# A nanobody against Gp10, edit by edit

The starting design was a nanobody of 120 residues, modelled against a helix and the adjoining loop of the Gp10 protein from Eubacterium. Every structure and outcome here was computed, and none was measured in an experiment.

The target: MFKLEDISEKVFDALVYLQHPDKQVVFESWYRQDIDLTHIVFQQIEETPKSFADDEIESVEHVVSVDVFGKDSREVHKMKVDAIKYMRNAGFVWTGTGYEYLREIDYYHQELKFYYLEEL

The starting nanobody: QGQLVESGGGLVQPGGSLRLSCADAGSTSNILAMGWYRQAPGKERELVARINRYGAINYADFVKGRFTISRDNAKSTLYLQMNSLKPEDTAMYYCAKLVRIGRLYARWYWGQGTRVTVSA

Predicted complex (target, then binder):
């Protein structure tokens, strides 16, 4: 039997140093939305098995979204830069960034995409 | 989680030195990082220096070259050597540890602080 890494735990472990001194600010999924602090929501987007032979899985491709939100664009940018550094140090490849300003709630949003190849 | 006990604060003249110590009587498992934070009257608590479980160190910009964080793993003690102290360094200094307490959850634990006063 093959074993899959817990990619969510791997992402959390990479980003845990971004935790605010008083409050948790790194979350999986969209559970905590009433935070005034700059914060991260991350999630696994794709998990795609790969093989050289028809019946043997050799690797698994993972795509992860790391989303930085905040009311201060400078703080969001700083957290984005730090998150990219920590994710790369954990073996993820930074593959792209989306940007938006959410006018209804006055939030800056940076969506960071990462790729990770798990060898089996 | 165990108690963090800071010591080594006091009154010192500008240009002077102090060495802060932080003893951790609690469990050493699941500690992801330890660090020093400070809080001046009327200001928010801010990072001074942090060392993670792998020895990587992060200093605040204002520290550059003046303070040195170190850890004695055998004694479970964290140190902050503070040189060239300025009146602006006057604050309560807190020892902190970042502890994993769940699969995707970590929190900071704090000591009670030691006061540093830098005045002529």
């Amino acid at each position: 039997m093959f074993k899959l890494e817990d990619i969510s735990e791997k992402v959390f472990d990479a980003l845990v140093y971004l935790q605010h001194p008083d409050k948790q600010v790194v979350f999986e999924s969209w559970y905590r939305q009433d935070i005034d602090l700059t914060h991260i929501v991350f999630q696994q987007i794709e998990e795609t098995p790969k093989s050289f032979a028809d019946d043997e899985i050799e690797s698994v491709e993972h795509v992860v979204s790391v989303d930085v939100f905040g009311k201060d664009s400078r703080e969001v940018h700083k957290m984005k830069v730090d998150a990219i550094k920590y994710m790369r140090n954990a073996g993820f490849v930074w593959t792209g960034t989306g940007y938006e300003y959410l006018r209804e709630i006055d939030y800056y949003h940076q969506e960071l995409k990462f790729y990770y190849l798990e060898e089996l | 989680q165990g108690q963090l006990v800071e010591s080594g604060g006091g009154l010192v003249q500008p240009g002077g030195s102090l060495r802060l110590s932080c003893a951790d009587a609690g469990s050493t498992s699941n500690i992801l990082a330890m660090g020093w934070y400070r809080q001046a009257p009327g200001k928010e608590r801010e990072l001074v220096a942090r060392i993670n479980r792998y020895g990587a160190i992060n200093y605040a910009d204002f520290v550059k070259g003046r303070f040195t964080i170190s850890r004695d793993n055998a004694k479970s003690t964290l140190y902050l050597q503070m040189n060239s102290l300025k009146p602006e360094d006057t604050a309560m200094y807190y020892c902190a540890k970042l502890v994993r307490i769940g699969r995707l959850y970590a929190r900071w634990y704090w000591g009670q602080g030691t006061r540093v006063t830098v005045s002529a």

Numbering runs sequentially along each chain and follows no antibody scheme.

The binder's CDR3 loop supplied most of the interface. Its Arg100 and Arg103 formed salt bridges with target Asp13 and Asp6, while its Leu104 and Ala106 lay against target Phe12. Further along the helix, binder Leu32 and Leu98 met target Val16, and binder Ala33 and Asn52 met target Tyr17. Binder Tyr37, Trp108 and Trp110 gathered around Pro21 in the target's loop.

Each new design was made from the best one so far, the parent, and compared with it.

## Along the target helix

The first design changed binder Arg103 to His and Ala106 to Leu. The arginine had paired with target Asp6, and the alanine had touched target Phe12 while making a backbone hydrogen bond to target Gln19. The calculation strongly disfavored the pair and found no reliable placement for the binder. Histidine is mostly neutral and leucine needs more room, so lost charge, crowding or both may have been responsible.

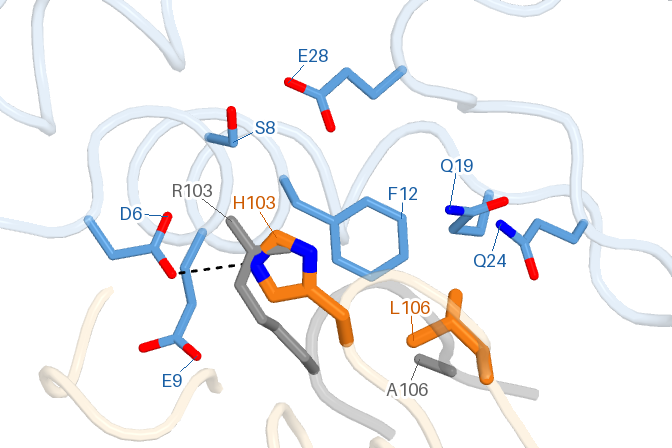
Binder Arg103 to His and Ala106 to Leu near target Asp6, Phe12 and Gln19, with old side chains gray, new ones orange and target residues blue. Each close-up shows one of several predicted models, with close polar atoms joined by dashes; the discussion ignores those that don't recur across predictions.

Next came binder Arg53 to Ser and Leu104 to Pro. Arg53, in CDR2, had only grazed target Tyr17, whereas Leu104 had nestled among target Ser8, Glu9, Phe12 and Glu28. This design ranked far worse, with no dependable complex. Proline seemed the likelier cause, since it offers less surface and constrains the backbone, but the edits were not separated.

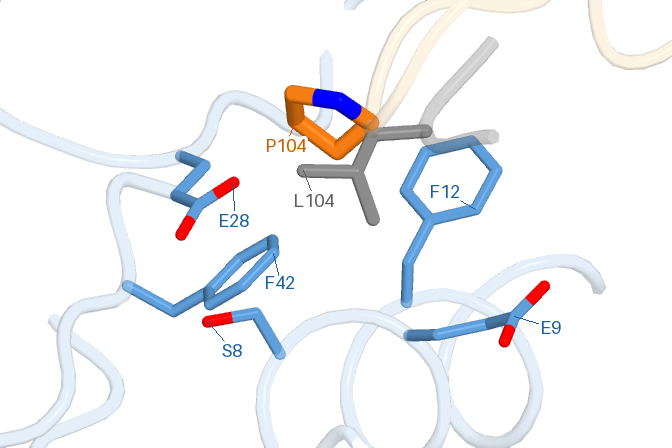
Binder Leu104 to Pro among target Ser8, Glu9, Phe12 and Glu28.

Binder Ala33 to Asp, in CDR1, was then combined with Arg103 to His. Ala33 had rested on target Tyr17, and Arg103 had bridged to target Asp6. Predicted binding diminished sharply, and the docking became uncertain. Pressing a carboxylate against an aromatic ring was plausibly costly, on top of any loss of the salt bridge.

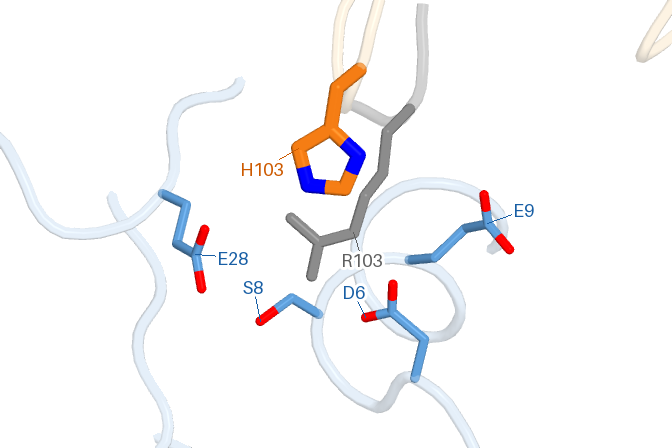
Binder Arg103 to His near target Asp6, Ser8, Glu9 and Glu28.

A single edit, binder Ala106 to Met, revisited the alanine beside target Phe12 and Gln19. It ranked far below the parent and yielded no trustworthy arrangement. Where the backbone comes close enough to hydrogen-bond to the target, there may be little space for a long side chain, which would also fit the earlier leucine.

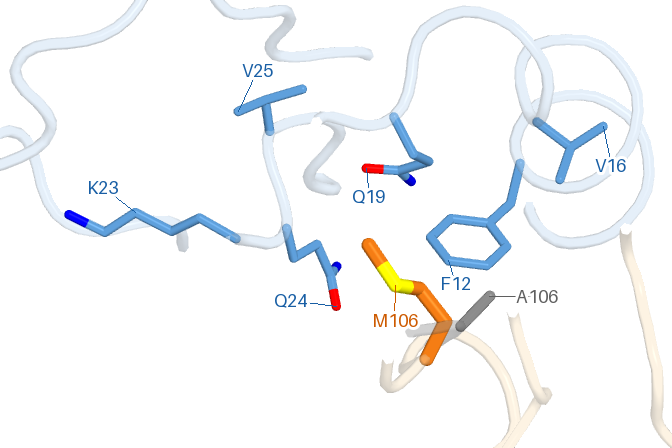
Binder Ala106 to Met beside target Phe12, Val16, Gln19 and Gln24.

In CDR2, binder Asn52 to Trp replaced a small polar residue lying against target Tyr17. The edit was heavily disfavored by the calculation, which could not settle how the proteins met. Aromatic rings often pair well, but the indole was perhaps too bulky for this spot.

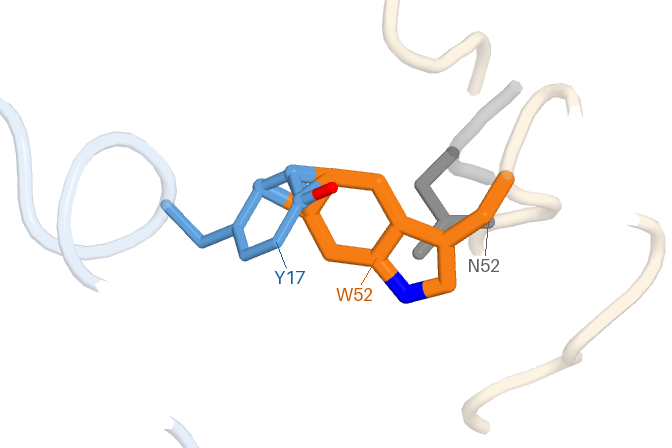
Binder Asn52 to Trp next to target Tyr17.

Binder Leu98 to Glu altered a CDR3 residue in contact with target Val16. The design ranked worse, and its position on the target was unresolved. Valine offers nothing to compensate a buried charge, which probably explained the loss. The starting design remained the parent.

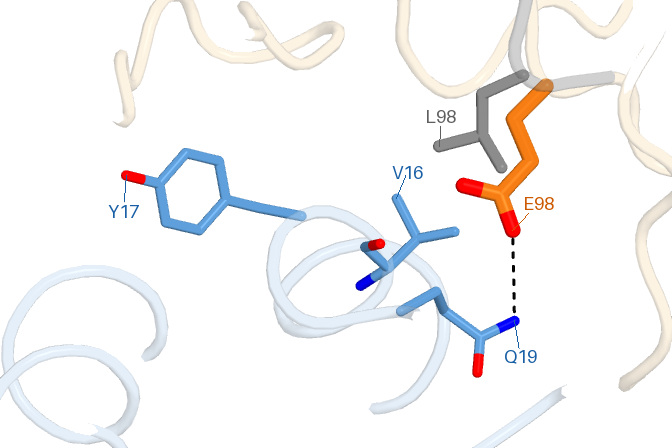
Binder Leu98 to Glu near target Val16, Tyr17 and Gln19.

## The target's Pro21 loop and the neighboring helix face

The next design joined binder Asn52 to Leu with Trp108 to Tyr. The old residues had touched target Tyr17 and Pro21, respectively. Together the edits were predicted to boost binding greatly, and both were carried forward. Leu52 stayed against target Tyr17, while Tyr108 reached target Gln19 and His20 as well as Pro21. Leucine may have offered a nonpolar surface without tryptophan's bulk, and tyrosine may have fitted the loop more snugly. Neither edit could take the credit alone.

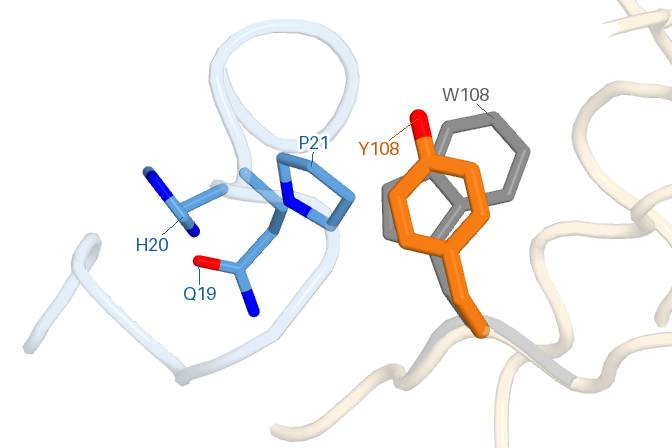
Binder Trp108 to Tyr beside target Gln19, His20 and Pro21.

Binder Arg100 to Lys followed. In the new parent, this arginine formed salt bridges with target Glu9 and Asp13. The lysine design ranked better and became the parent. Both bridges survived, and binder Arg103 gained a contact with target Glu9. The more compact charged group may have satisfied the acids while letting its neighbor settle closer.

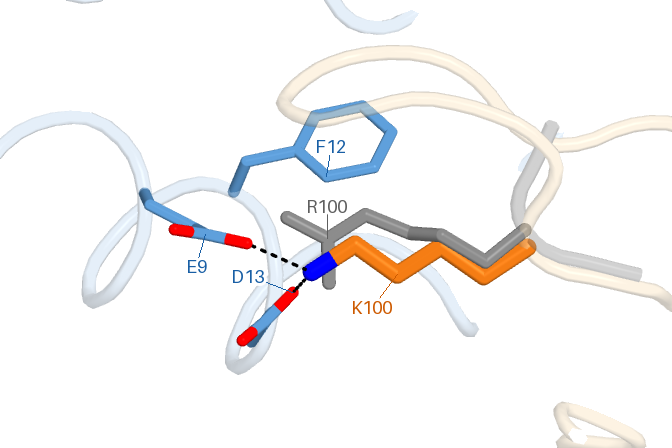
Binder Arg100 to Lys near target Glu9, Phe12 and Asp13.

Then came binder Arg50 to Met with Tyr105 to Ser. Arg50 had hydrogen-bonded to the backbone of target Tyr17, and Tyr105 had leaned on target Gln24. The ranking was essentially unchanged, so the parent stayed. Met50 made no lasting contact, and Ser105 only brushed target Phe12 and Gln24. Both original side chains appeared dispensable, unless the two edits offset each other.

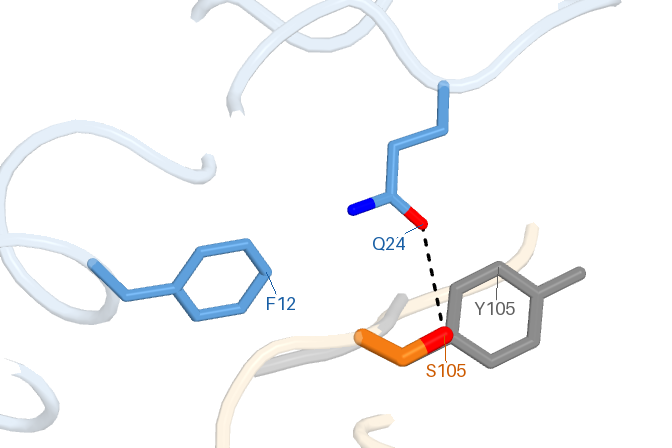
Binder Tyr105 to Ser beside target Phe12 and Gln24.

## Around target Tyr17

Binder Arg50 to Lys was paired with Leu98 to Tyr. The arginine had bonded to the backbone of target Tyr17, and the leucine had covered target Val16 and Tyr17. The calculation disfavored this design.

Lys50 had no stable partner. Tyr98 touched target Val16 and Gln19 and hydrogen-bonded to the Val16 backbone, and binder Leu32 gained a backbone hydrogen bond to target Tyr17. However, binder Ala106 lost its bond to target Gln19, and binder Tyr108 lost target Gln19 and His20. The larger ring may have won its contacts by displacing more useful ones.

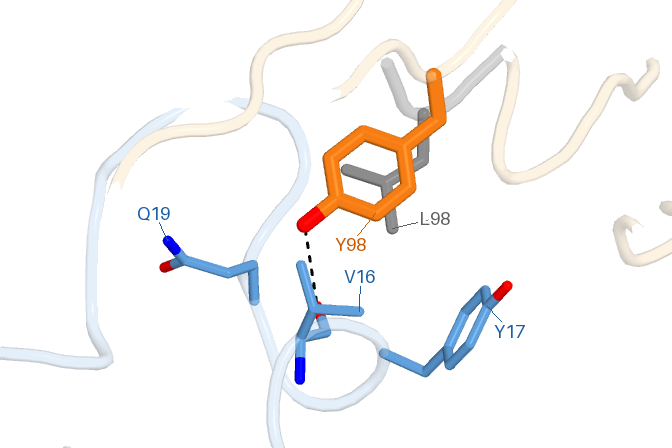
Binder Leu98 to Tyr against target Val16, Tyr17 and Gln19.

Binder Tyr54 to Ile changed a CDR2 residue that had scarcely reached target Tyr17. This edit was favored by the calculation and passed into the parent. Ile54 lay against both Tyr17 and Tyr86 of the target, suggesting that a short, branched, nonpolar side chain fitted these rings better than another tyrosine had.

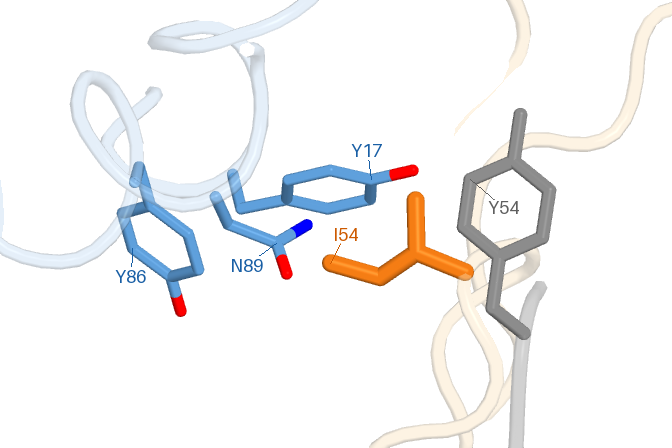
Binder Tyr54 to Ile near target Tyr17, Tyr86 and Asn89.

## The flanks of CDR3 and the target's tyrosine pair

Another design made binder Arg103 to Met and Tyr108 to Val its edits. Arg103 had engaged target Asp6 and Glu9, and Tyr108 had spanned target Gln19, His20 and Pro21. The design ranked far worse, leaving no credible complex to inspect. Losing a charge at one site and a broad ring at the other could each have contributed.

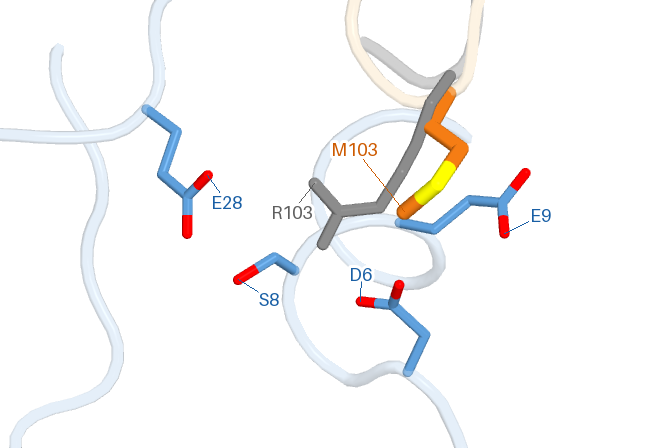
Binder Arg103 to Met near target Asp6, Ser8, Glu9 and Glu28.

Binder Ala33 to Trp replaced the methyl group resting on target Tyr17. The result was a large drop in predicted binding. Trp33 still touched that tyrosine, and binder Arg50 gained a hydrogen bond to target Tyr86. But binder Leu52 lost target Tyr86, and binder Ile54 lost both tyrosines, as though the indole had wedged that part of CDR2 away.

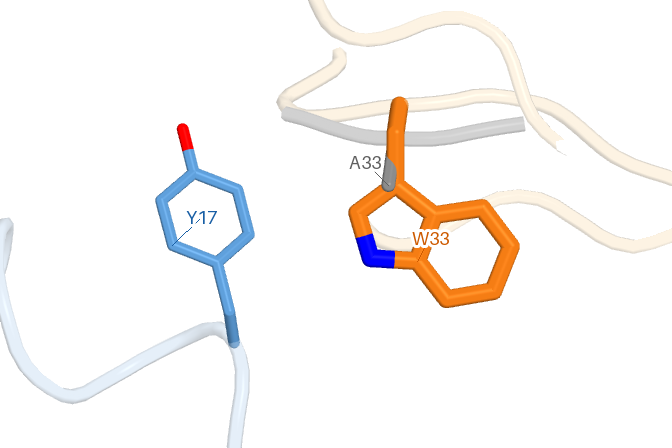
Binder Ala33 to Trp beside target Tyr17.

Binder Leu52 to Ile came with Arg103 to Tyr. Leu52 had touched target Tyr17 and Tyr86, while Arg103 had paired with target Asp6 and lain against Glu9. The combination ranked below the parent. Ile52 kept both tyrosines, and Tyr103 touched both acids, with a hydrogen bond to Asp6 replacing the salt bridge. The missing charge was the more evident explanation, although isoleucine's shape could also have mattered.

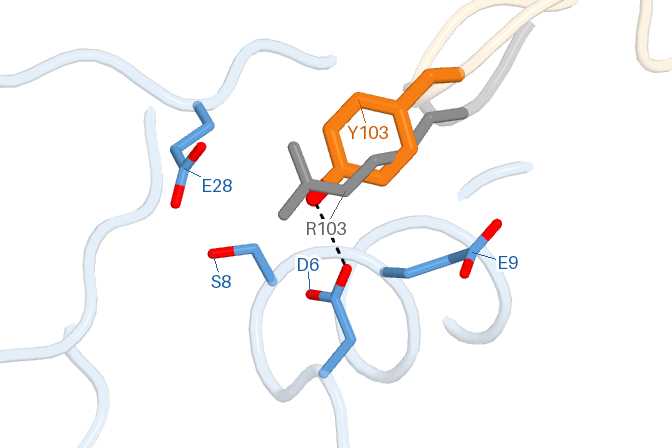
Binder Arg103 to Tyr near target Asp6 and Glu9.

Next were binder Arg50 to Tyr and Tyr105 to Leu. Arg50 had touched target Tyr17 and bonded to its backbone, and Tyr105 had met target Gln24. The pair was strongly disfavored by the calculation. Tyr50 hydrogen-bonded to target Tyr86, and Leu105 skimmed target Phe12 and Gln24. Elsewhere, binder Arg45 lost a salt bridge with target Asp22, and binder Leu52 and Ile54 lost target Tyr86 and Tyr17, respectively. Since methionine and serine had been tolerated here, the new side chains probably shifted the binder's seating.

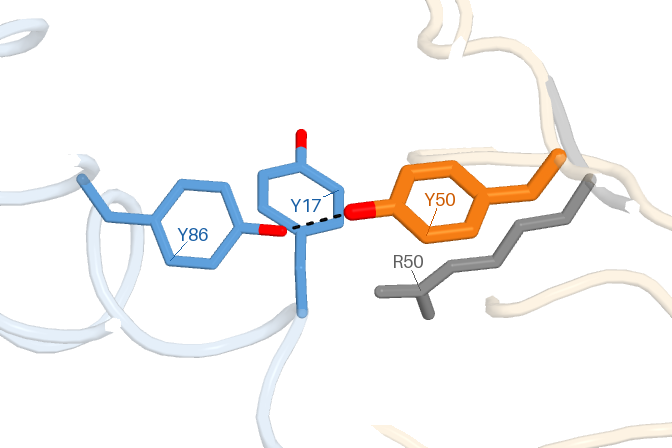
Binder Arg50 to Tyr near target Tyr17 and Tyr86.

Binder Tyr108 to Ile changed only the residue lying across target Gln19, His20 and Pro21. It was predicted to diminish binding greatly. Ile108 retained just Pro21. Again binder Arg45 parted from target Asp22, Leu52 from target Tyr86, and Ile54 from target Tyr17. The tyrosine ring seemed to help position the whole binder.

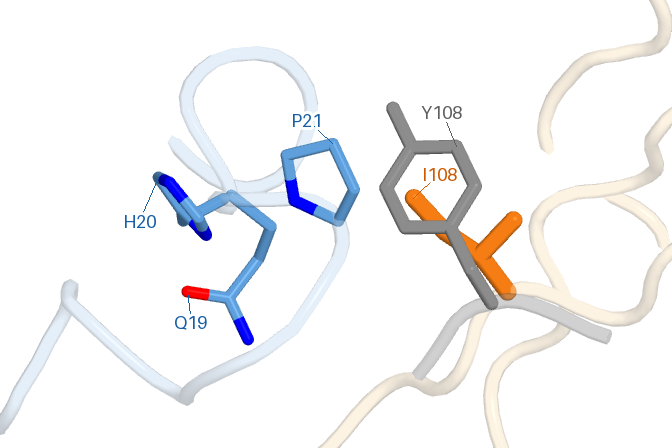
Binder Tyr108 to Ile beside target Gln19, His20 and Pro21.

## The whole interface

The best design carried binder Asn52 to Leu, Tyr54 to Ile, Arg100 to Lys and Trp108 to Tyr, and it ranked far better than the start.

Its sequence: QGQLVESGGGLVQPGGSLRLSCADAGSTSNILAMGWYRQAPGKERELVARILRIGAINYADFVKGRFTISRDNAKSTLYLQMNSLKPEDTAMYYCAKLVKIGRLYARYYWGQGTRVTVSA

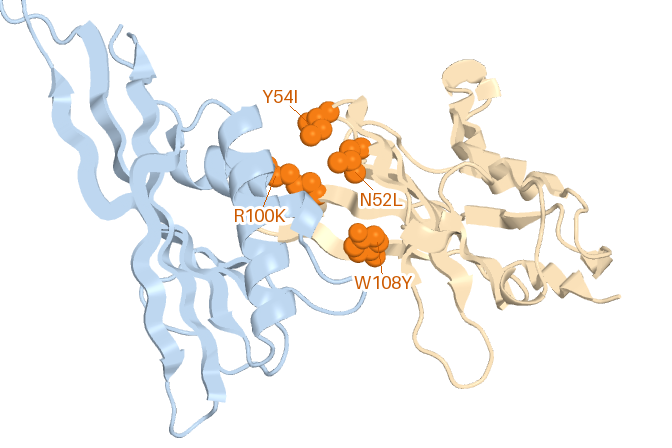
The final complex, with the target pale blue, the binder pale orange and the side chains that differ from the start as orange spheres.

The predictions favored a binder matched to three patches. Against target Tyr17 and Tyr86, they favored medium-sized nonpolar side chains, binder Leu52 and Ile54. Against target Asp6, Glu9 and Asp13, they favored positive charge from binder Lys100 and Arg103, though position 103 was never edited alone. Across target Gln19, His20 and Pro21, they favored the ring of binder Tyr108 over a branched aliphatic side chain.

Between these patches, the predictions favored keeping alanine at binder positions 33 and 106 and leucine at 98 and, less certainly, 104. The things to avoid were bulk at those alanines or at position 52, acids facing target Val16 or Tyr17, and probably proline at 104. They also disfavored large rings that gained a hydrogen bond while disturbing the fit elsewhere.